Student: The target is the sodium channel neurotoxin MeuNaTxalpha-10 from Mesobuthus eupeus: ARDGYIAKPHNCVYECFDAFSSYCNGVCTKNGAKSGYCQILGIYGNGCWCIALPDNVPIRIPGKCH

The starting antibody Fv, with heavy (HC) and light (LC) chains each numbered sequentially, is: VH: QVQLVQSGAEVKKPGSSVKVSCKASGGTFSKSLVSWVRQAPGQGLEWMGWIYTKSGSTNYAQKFQGRVIITADESSNTAYMELNSLKSEDTAVYYCAKYSYIYYDDDETDTYELKVIWGQGTMVTVSS VL: DIVLTQTPLSLPVSLGDQASISCRSSQSLLHPDGDYSLHWYLQKPGQSPKLLIYKVSNRASGVPDRFSGSGSGTDFTLKISRVEAEDLGVYFCSQISRNFIITFGAGTKLELK

Co-folded model of the target and the binder:
Amino acid sequence: ARDGYIAKPHNCVYECFDAFSSYCNGVCTKNGAKSGYCQILGIYGNGCWCIALPDNVPIRIPGKCH
Amino acid sequence: QVQLVQSGAEVKKPGSSVKVSCKASGGTFSKSLVSWVRQAPGQGLEWMGWIYTKSGSTNYAQKFQGRVIITADESSNTAYMELNSLKSEDTAVYYCAKYSYIYYDDDETDTYELKVIWGQGTMVTVSS
Amino acid sequence: DIVLTQTPLSLPVSLGDQASISCRSSQSLLHPDGDYSLHWYLQKPGQSPKLLIYKVSNRASGVPDRFSGSGSGTDFTLKISRVEAEDLGVYFCSQISRNFIITFGAGTKLELK
């Protein structure tokens, strides 16, 4: 397990717009993470940051999002 | 480029309220974080609160909690800040600022450029 | 709330001088994704603030390369290699916390001697 932004195809984060909603926690936990939250103005814009995401779930890496 | 155009200067009496508007021109507020910041004469910048325009969710600085209401109307591309129970200490220039990202959708970069665009400011004078 | 302390509050210069402005935060600004949400603004007399440097060291569009930012943890610096007349004004550092509280430094006035 590790923390990170879930990578949607192809290498794109789940975009979020509300730090106080449960949206990112829902996205992260549905993918097996312990929890998640909206990281506002982060390295990839406003994206869902997941805590303890299973190793088999891809995370956003440096490179292009298509 | 998007510009933020704010409503005109206001003179208010203590105890009254003011509602300042901030309209996006040449673009939209879509998926934006709109912050309100004030600056008393000769003073620094003081953050008041912000709104996520898509959801309408707000967060307010503790100092202004209970006195400030920030709203947005997507249909008119306008955000509003209302400050209640005005005191002379509220005399300031009030700014809106739009935070957004540009994602470069080509093969050259893996970067998100932060854009912060400020309105021209609205002078609010509170005097008897 | 995270407090940002700028030094100096006033920085008298001659045109062509190198200038350096410090911003120190009350706690680390490192976000879990490895990013820092520390930004610099310039407010020229009679104008709105304008973004100068974002995320410590990235110049905003149109900002000349004589401006540079650096730092990590709690200590951040804005440098101007050769001050020009259009650089005069008040410089603010700013941060956006994980819980979306924005704070500003008190400002550094860059002014002619």

Tutor: Every structure and outcome here is a computed prediction, not a measurement.

Student: What about HC Tyr52 to Leu, HC Tyr101 to Met and LC Pro32 to His? On the target, Tyr52 touches Phe17, Asp18 and Ile40, Tyr101 hydrogen-bonds to the Leu41 and Gly42 backbone, and Pro32 meets Trp49.

Tutor: This ranks better and becomes the best design so far. Leu52 covers target Asp18, Ala19 and Ile40, Met101 lies along Leu41 to Ile43 and Gly45, and His32 meets Tyr37. Nonpolar packing may outweigh the lost hydrogen bonds and salt bridges.

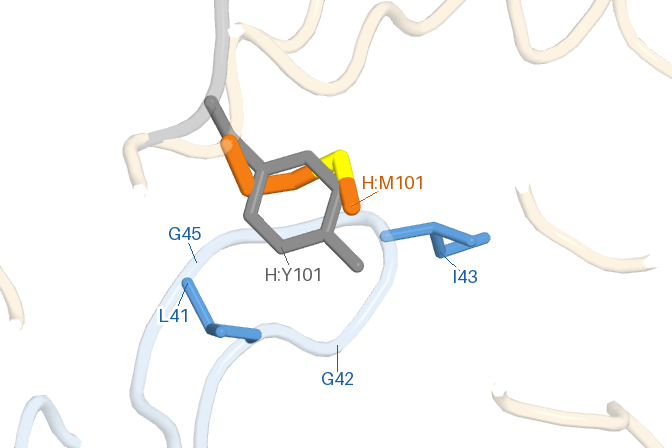
HC Tyr101 to Met by target Leu41, Gly42, Ile43 and Gly45, with the old side chain gray, the new orange and the target blue. Dashes in these pictures mark polar contacts in a single prediction; the text follows the consensus of the predictions, so the two can differ.

Student: HC Asp110 hydrogen-bonds to target Tyr44, and LC Ile96 grazes Leu41. How do Asp110 to Leu and Ile96 to Glu fare?

Tutor: They rank far worse. Leu110 contacts target Ile43, Tyr44 and Pro62 but cannot keep that bond, while Glu96 puts charge near greasy Leu41. Either could hurt.

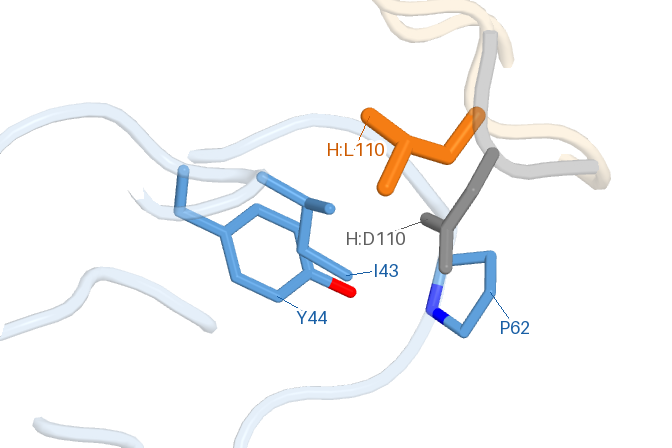
HC Asp110 to Leu by target Ile43, Tyr44 and Pro62.

Student: Suppose we restore HC Met101 to Tyr and LC His32 to Pro, adding HC Tyr103 to Lys? Tyr103 rests on target Tyr44 and bonds to Gly63's backbone.

Tutor: The ranking is about the same, so nothing is kept. The restored residues regain their original contacts, and Lys103 only brushes target Cys65. This hints that HC Leu52 mattered in the earlier gain, without isolating it.

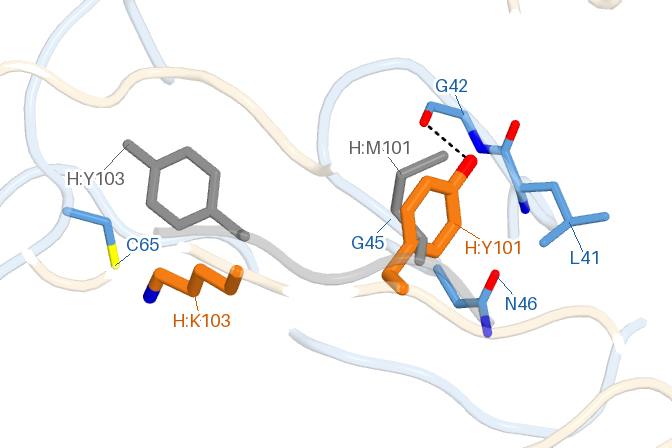
HC Met101 to Tyr and Tyr103 to Lys by target Leu41, Gly42, Gly45 and Cys65.

Student: And HC Tyr103 to Trp, with HC Asp106 to Tyr? Asp106 hardly reaches target Lys64.

Tutor: Again the ranking holds level, and neither is kept. Trp103 lies against target Tyr44 and Gly45, apparently an adequate substitute, while Tyr106 finds no lasting partner.

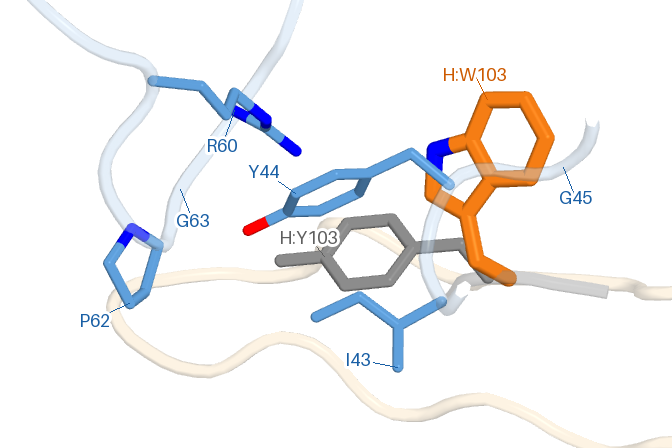
HC Tyr103 to Trp by target Tyr44, Gly45 and Gly63.

Student: What of HC Thr58 to Ala and HC Thr109 to Val? They skim target Phe20 and Pro62, respectively.

Tutor: That variant ranks worse. Ala58 still skims target Phe20, and Val109 has no stable contact. The contacts don't explain the drop.

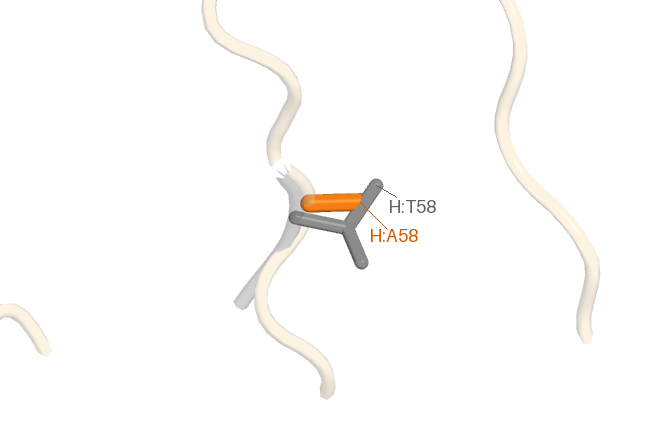
HC Thr58 to Ala, with no target residue close enough to draw.

Student: Take HC Lys31 to Pro, Leu33 to Tyr and Asp105 to Gln. Lys31 pairs with target Glu15, Leu33 grazes Ile40 and Leu41, and Asp105 touches Lys64.

Tutor: The result ranks far worse. Pro31 loses the salt bridge, Tyr33 bonds to target Phe17's backbone, and Gln105 to Cys65's. The pose shifts and HC Leu52 leaves target Ala19 and Ile40, perhaps crowded out by the new ring.

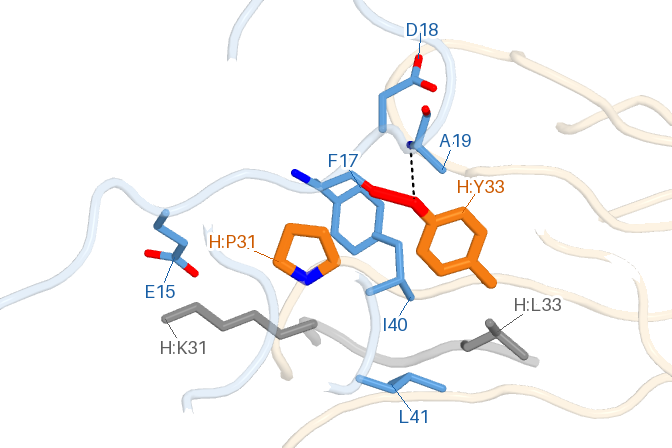
HC Leu33 to Tyr and Lys31 to Pro by target Glu15, Phe17 and Ile40.

Student: From those same starting contacts, how about HC Leu33 to Phe, plus HC Tyr103 to Phe, removing the hydroxyl near target Gly63?

Tutor: Far worse is how it ranks. Phe33 presses on target Ile40 while HC Leu52 loses it, again suggesting crowding. Phe103 keeps no regular contact, which may also cost something.

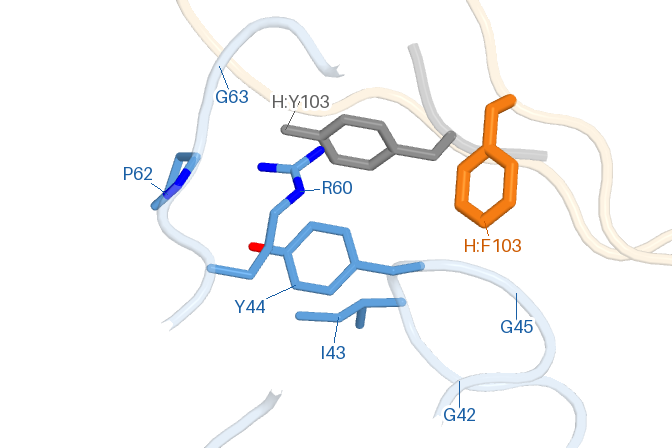
HC Tyr103 to Phe by target Tyr44 and Gly63.

Student: HC Thr109 skims target Pro62, and LC Asp33 leans on Trp49. What do Thr109 to Ile and Asp33 to Gly do?

Tutor: They rank worse. Ile109 has no dependable contact, and Gly33 scarcely meets target Trp49. Removing that side chain plausibly costs packing and loosens the loop.

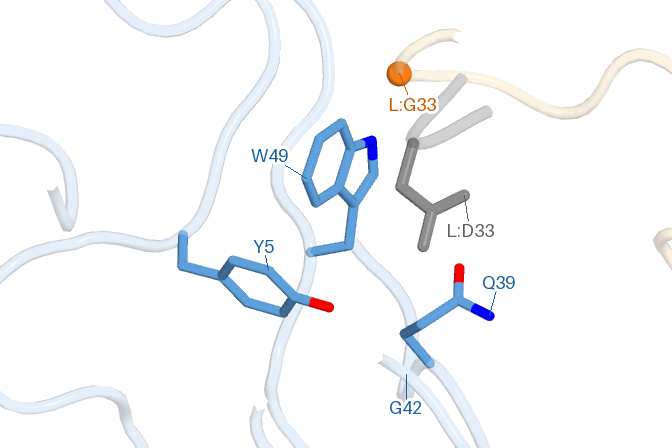
LC Asp33 to Gly by target Tyr5, Gln39 and Trp49.

Student: Consider HC Leu33 to Arg, Leu52 to Asp and Tyr112 to Trp. The leucines sit by target Ile40, and Tyr112 contacts Ile43.

Tutor: This ranks far worse, with a shifted pose. Arg33 and Asp52 turn to target Phe17, and Trp112 to Tyr44 and Gly45. Charges probably suit the Ile40 patch poorly, especially an acid near target Asp18.

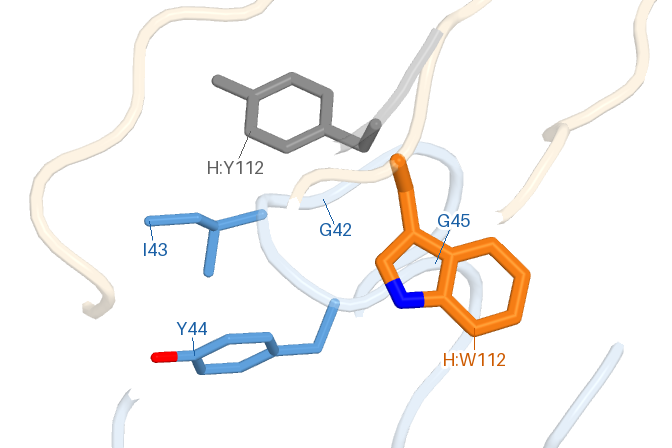
HC Tyr112 to Trp by target Ile43, Tyr44 and Gly45.

Student: What if HC Tyr112 to Leu comes with LC His31 to Thr? They touch target Ile43 and, faintly, Gln39.

Tutor: The pair ranks worse. Leu112 moves to target Tyr44, Thr31 loses touch, and HC Met101 leaves Ile43. Tyrosine may fit this spot better than either replacement.

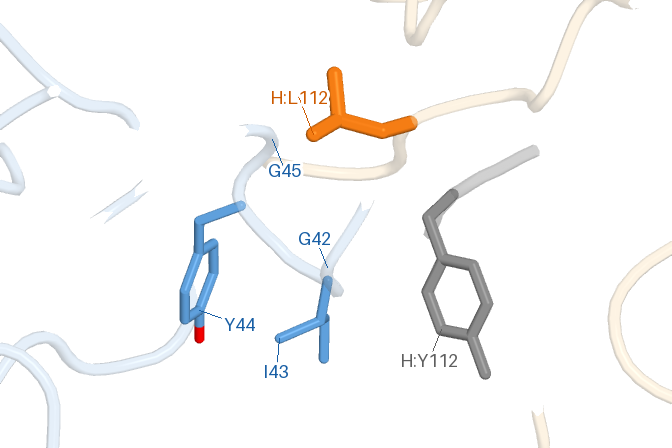
HC Tyr112 to Leu by target Ile43 and Tyr44.

Student: How about LC Asn99 to Lys and Phe100 to Asn? Asn99 brushes target Phe20, while Phe100 covers Ala19, Gln39 and Ile40.

Tutor: These rank worse. Lys99 holds no contact, and Asn100 retains only target Ile40. A small amide is probably poor cover for this nonpolar surface.

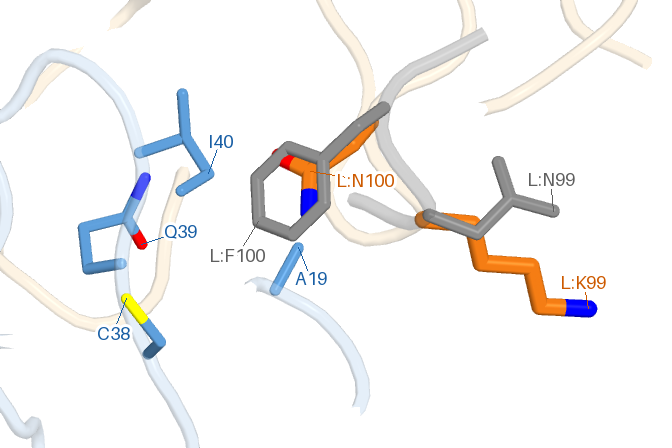
LC Phe100 to Asn and Asn99 to Lys by target Ala19, Gln39 and Ile40.

Student: And HC Leu52 to Gly, with LC Asn99 to Tyr? Leu52 covers target Asp18, Ala19 and Ile40, and Asn99 is near Phe20.

Tutor: It ranks worse, and the pose moves. Gly52 only grazes target Phe17, and Tyr99 adds little. Leucine's bulk likely helps seat the loop.

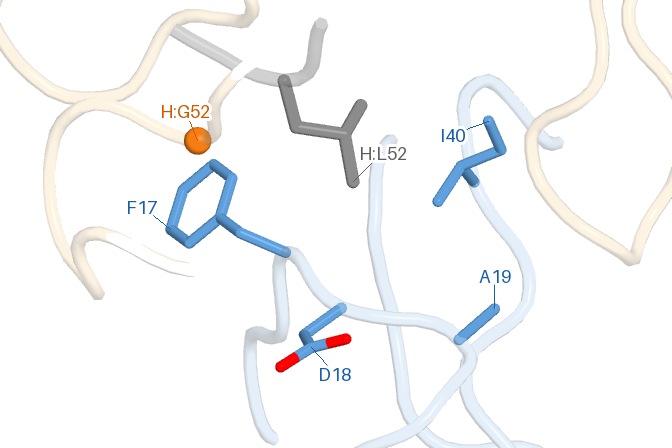
HC Leu52 to Gly by target Phe17, Asp18, Ala19 and Ile40.

Student: HC Ser57 hydrogen-bonds to target Asp18, and LC Asp35 just reaches Ile43. What follows from Ser57 to Val and Asp35 to Glu?

Tutor: A variant that ranks better, now the best design so far. Val57 trades the bond for packing against target Asp18 and Phe20, and the longer Glu35 settles against Ile43. Either added contact could be responsible.

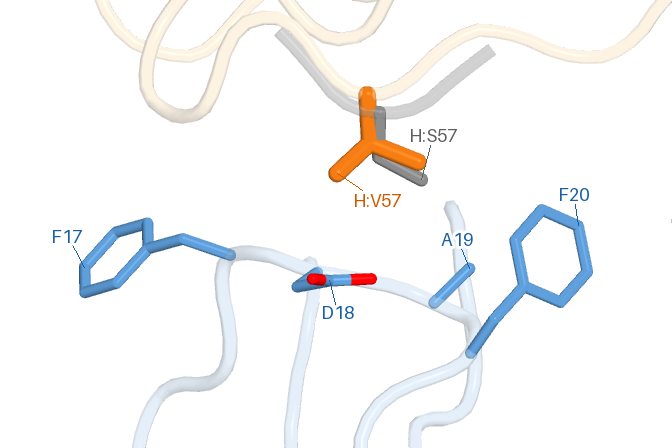
HC Ser57 to Val by target Asp18 and Phe20.

Student: What about HC Asn59 to Ser, HC Tyr99 to Arg and LC Lys55 to Arg? Asn59 touches target Phe20, Tyr99 rests on Leu41, and Lys55 bonds to Leu41's backbone.

Tutor: Together they rank far worse, and no reliable binding arrangement emerges. Replacing a ring with a charge beside target Leu41 is one suspect, but there are no trustworthy contacts to check.

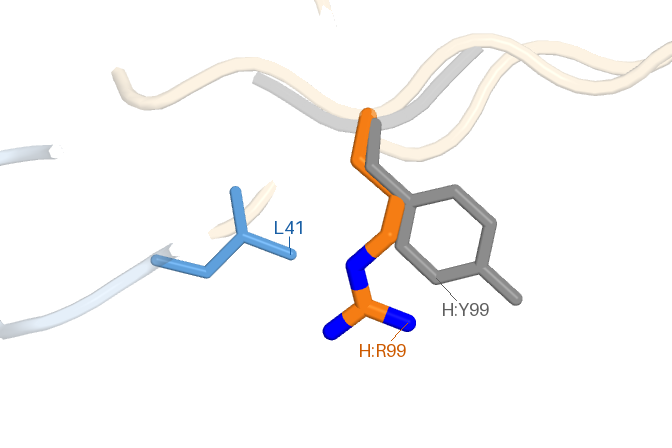
HC Tyr99 to Arg by target Leu41.

Student: And HC Asp106 to Gln with LC Phe100 to Glu? Asp106 has no regular partner, while Phe100 touches target Ala19 and Ile40.

Tutor: That ranks worse. Gln106 brushes target Lys64, and Glu100 loses its hold. Like asparagine, glutamate seems too polar here.

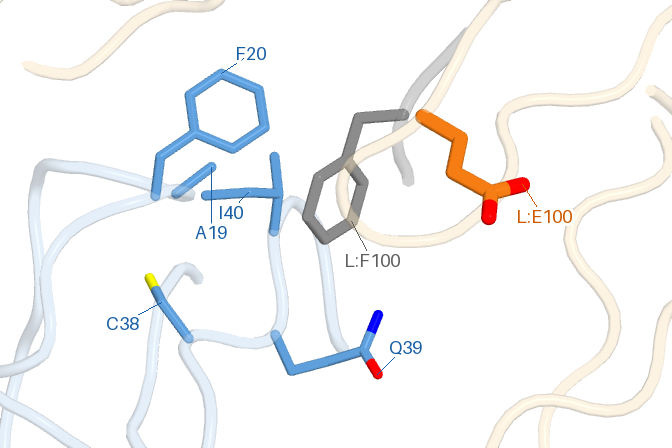
LC Phe100 to Glu by target Ala19, Phe20 and Ile40.

Student: What about LC Phe100 to Leu at that same patch, with HC Asp107 to Gln? Asp107 grazes target Gly63.

Tutor: This ranks better, and both are kept. Leu100 nestles against target Phe20 and Ile40, Gln107 still grazes Gly63, and HC Asp105 gains a salt bridge to Lys64. Leucine preserves the nonpolar character and may fit better, though Gln107 could contribute.

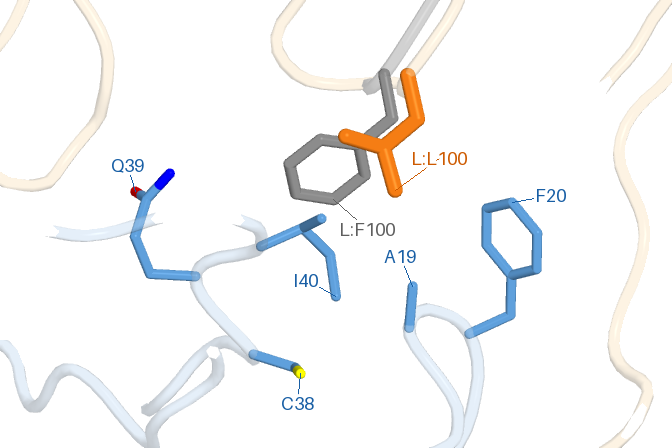
LC Phe100 to Leu by target Ala19, Phe20 and Ile40.

Student: Which design is best overall?

Tutor: That last variant, which ranks far better than the start and has a confidently predicted interface: VH: QVQLVQSGAEVKKPGSSVKVSCKASGGTFSKSLVSWVRQAPGQGLEWMGWILTKSGVTNYAQKFQGRVIITADESSNTAYMELNSLKSEDTAVYYCAKYSMIYYDDQETDTYELKVIWGQGTMVTVSS VL: DIVLTQTPLSLPVSLGDQASISCRSSQSLLHHDGEYSLHWYLQKPGQSPKLLIYKVSNRASGVPDRFSGSGSGTDFTLKISRVEAEDLGVYFCSQISRNLIITFGAGTKLELK

It carries HC Leu52, Val57, Met101 and Gln107, with LC His32, Glu35 and Leu100.

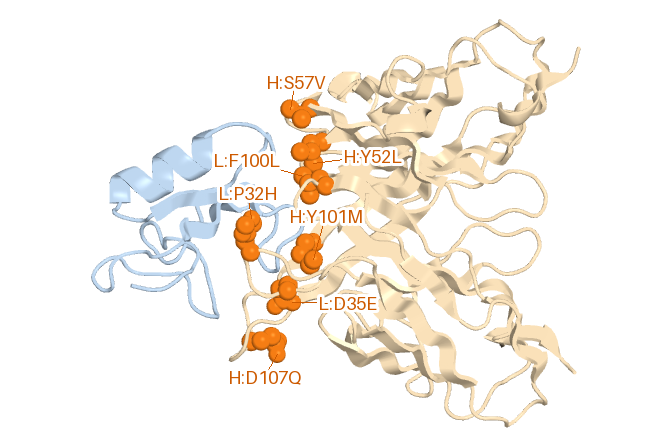
The final complex, with the target pale blue, the binder pale orange and side chains changed from the start as orange spheres.

Student: So what does this target want?

Tutor: The predictions favor medium-sized nonpolar side chains at HC 52, HC 57 and LC 100, covering target Ala19, Phe20 and Ile40. Along target Leu41 to Gly45, they favor keeping HC Tyr99 and Tyr112, with Met or Tyr at HC 101 and Tyr or Trp at HC 103. Polar partners complete the interface: HC Lys31 with target Glu15, HC Asp105 with Lys64, HC Asp110 with Tyr44, and LC Lys55 with Leu41's backbone.

They disfavor rings or arginine at HC 33, glycine or aspartate at HC 52, and polar residues at LC 100. Since mutations always came in groups, each preference remains an inference.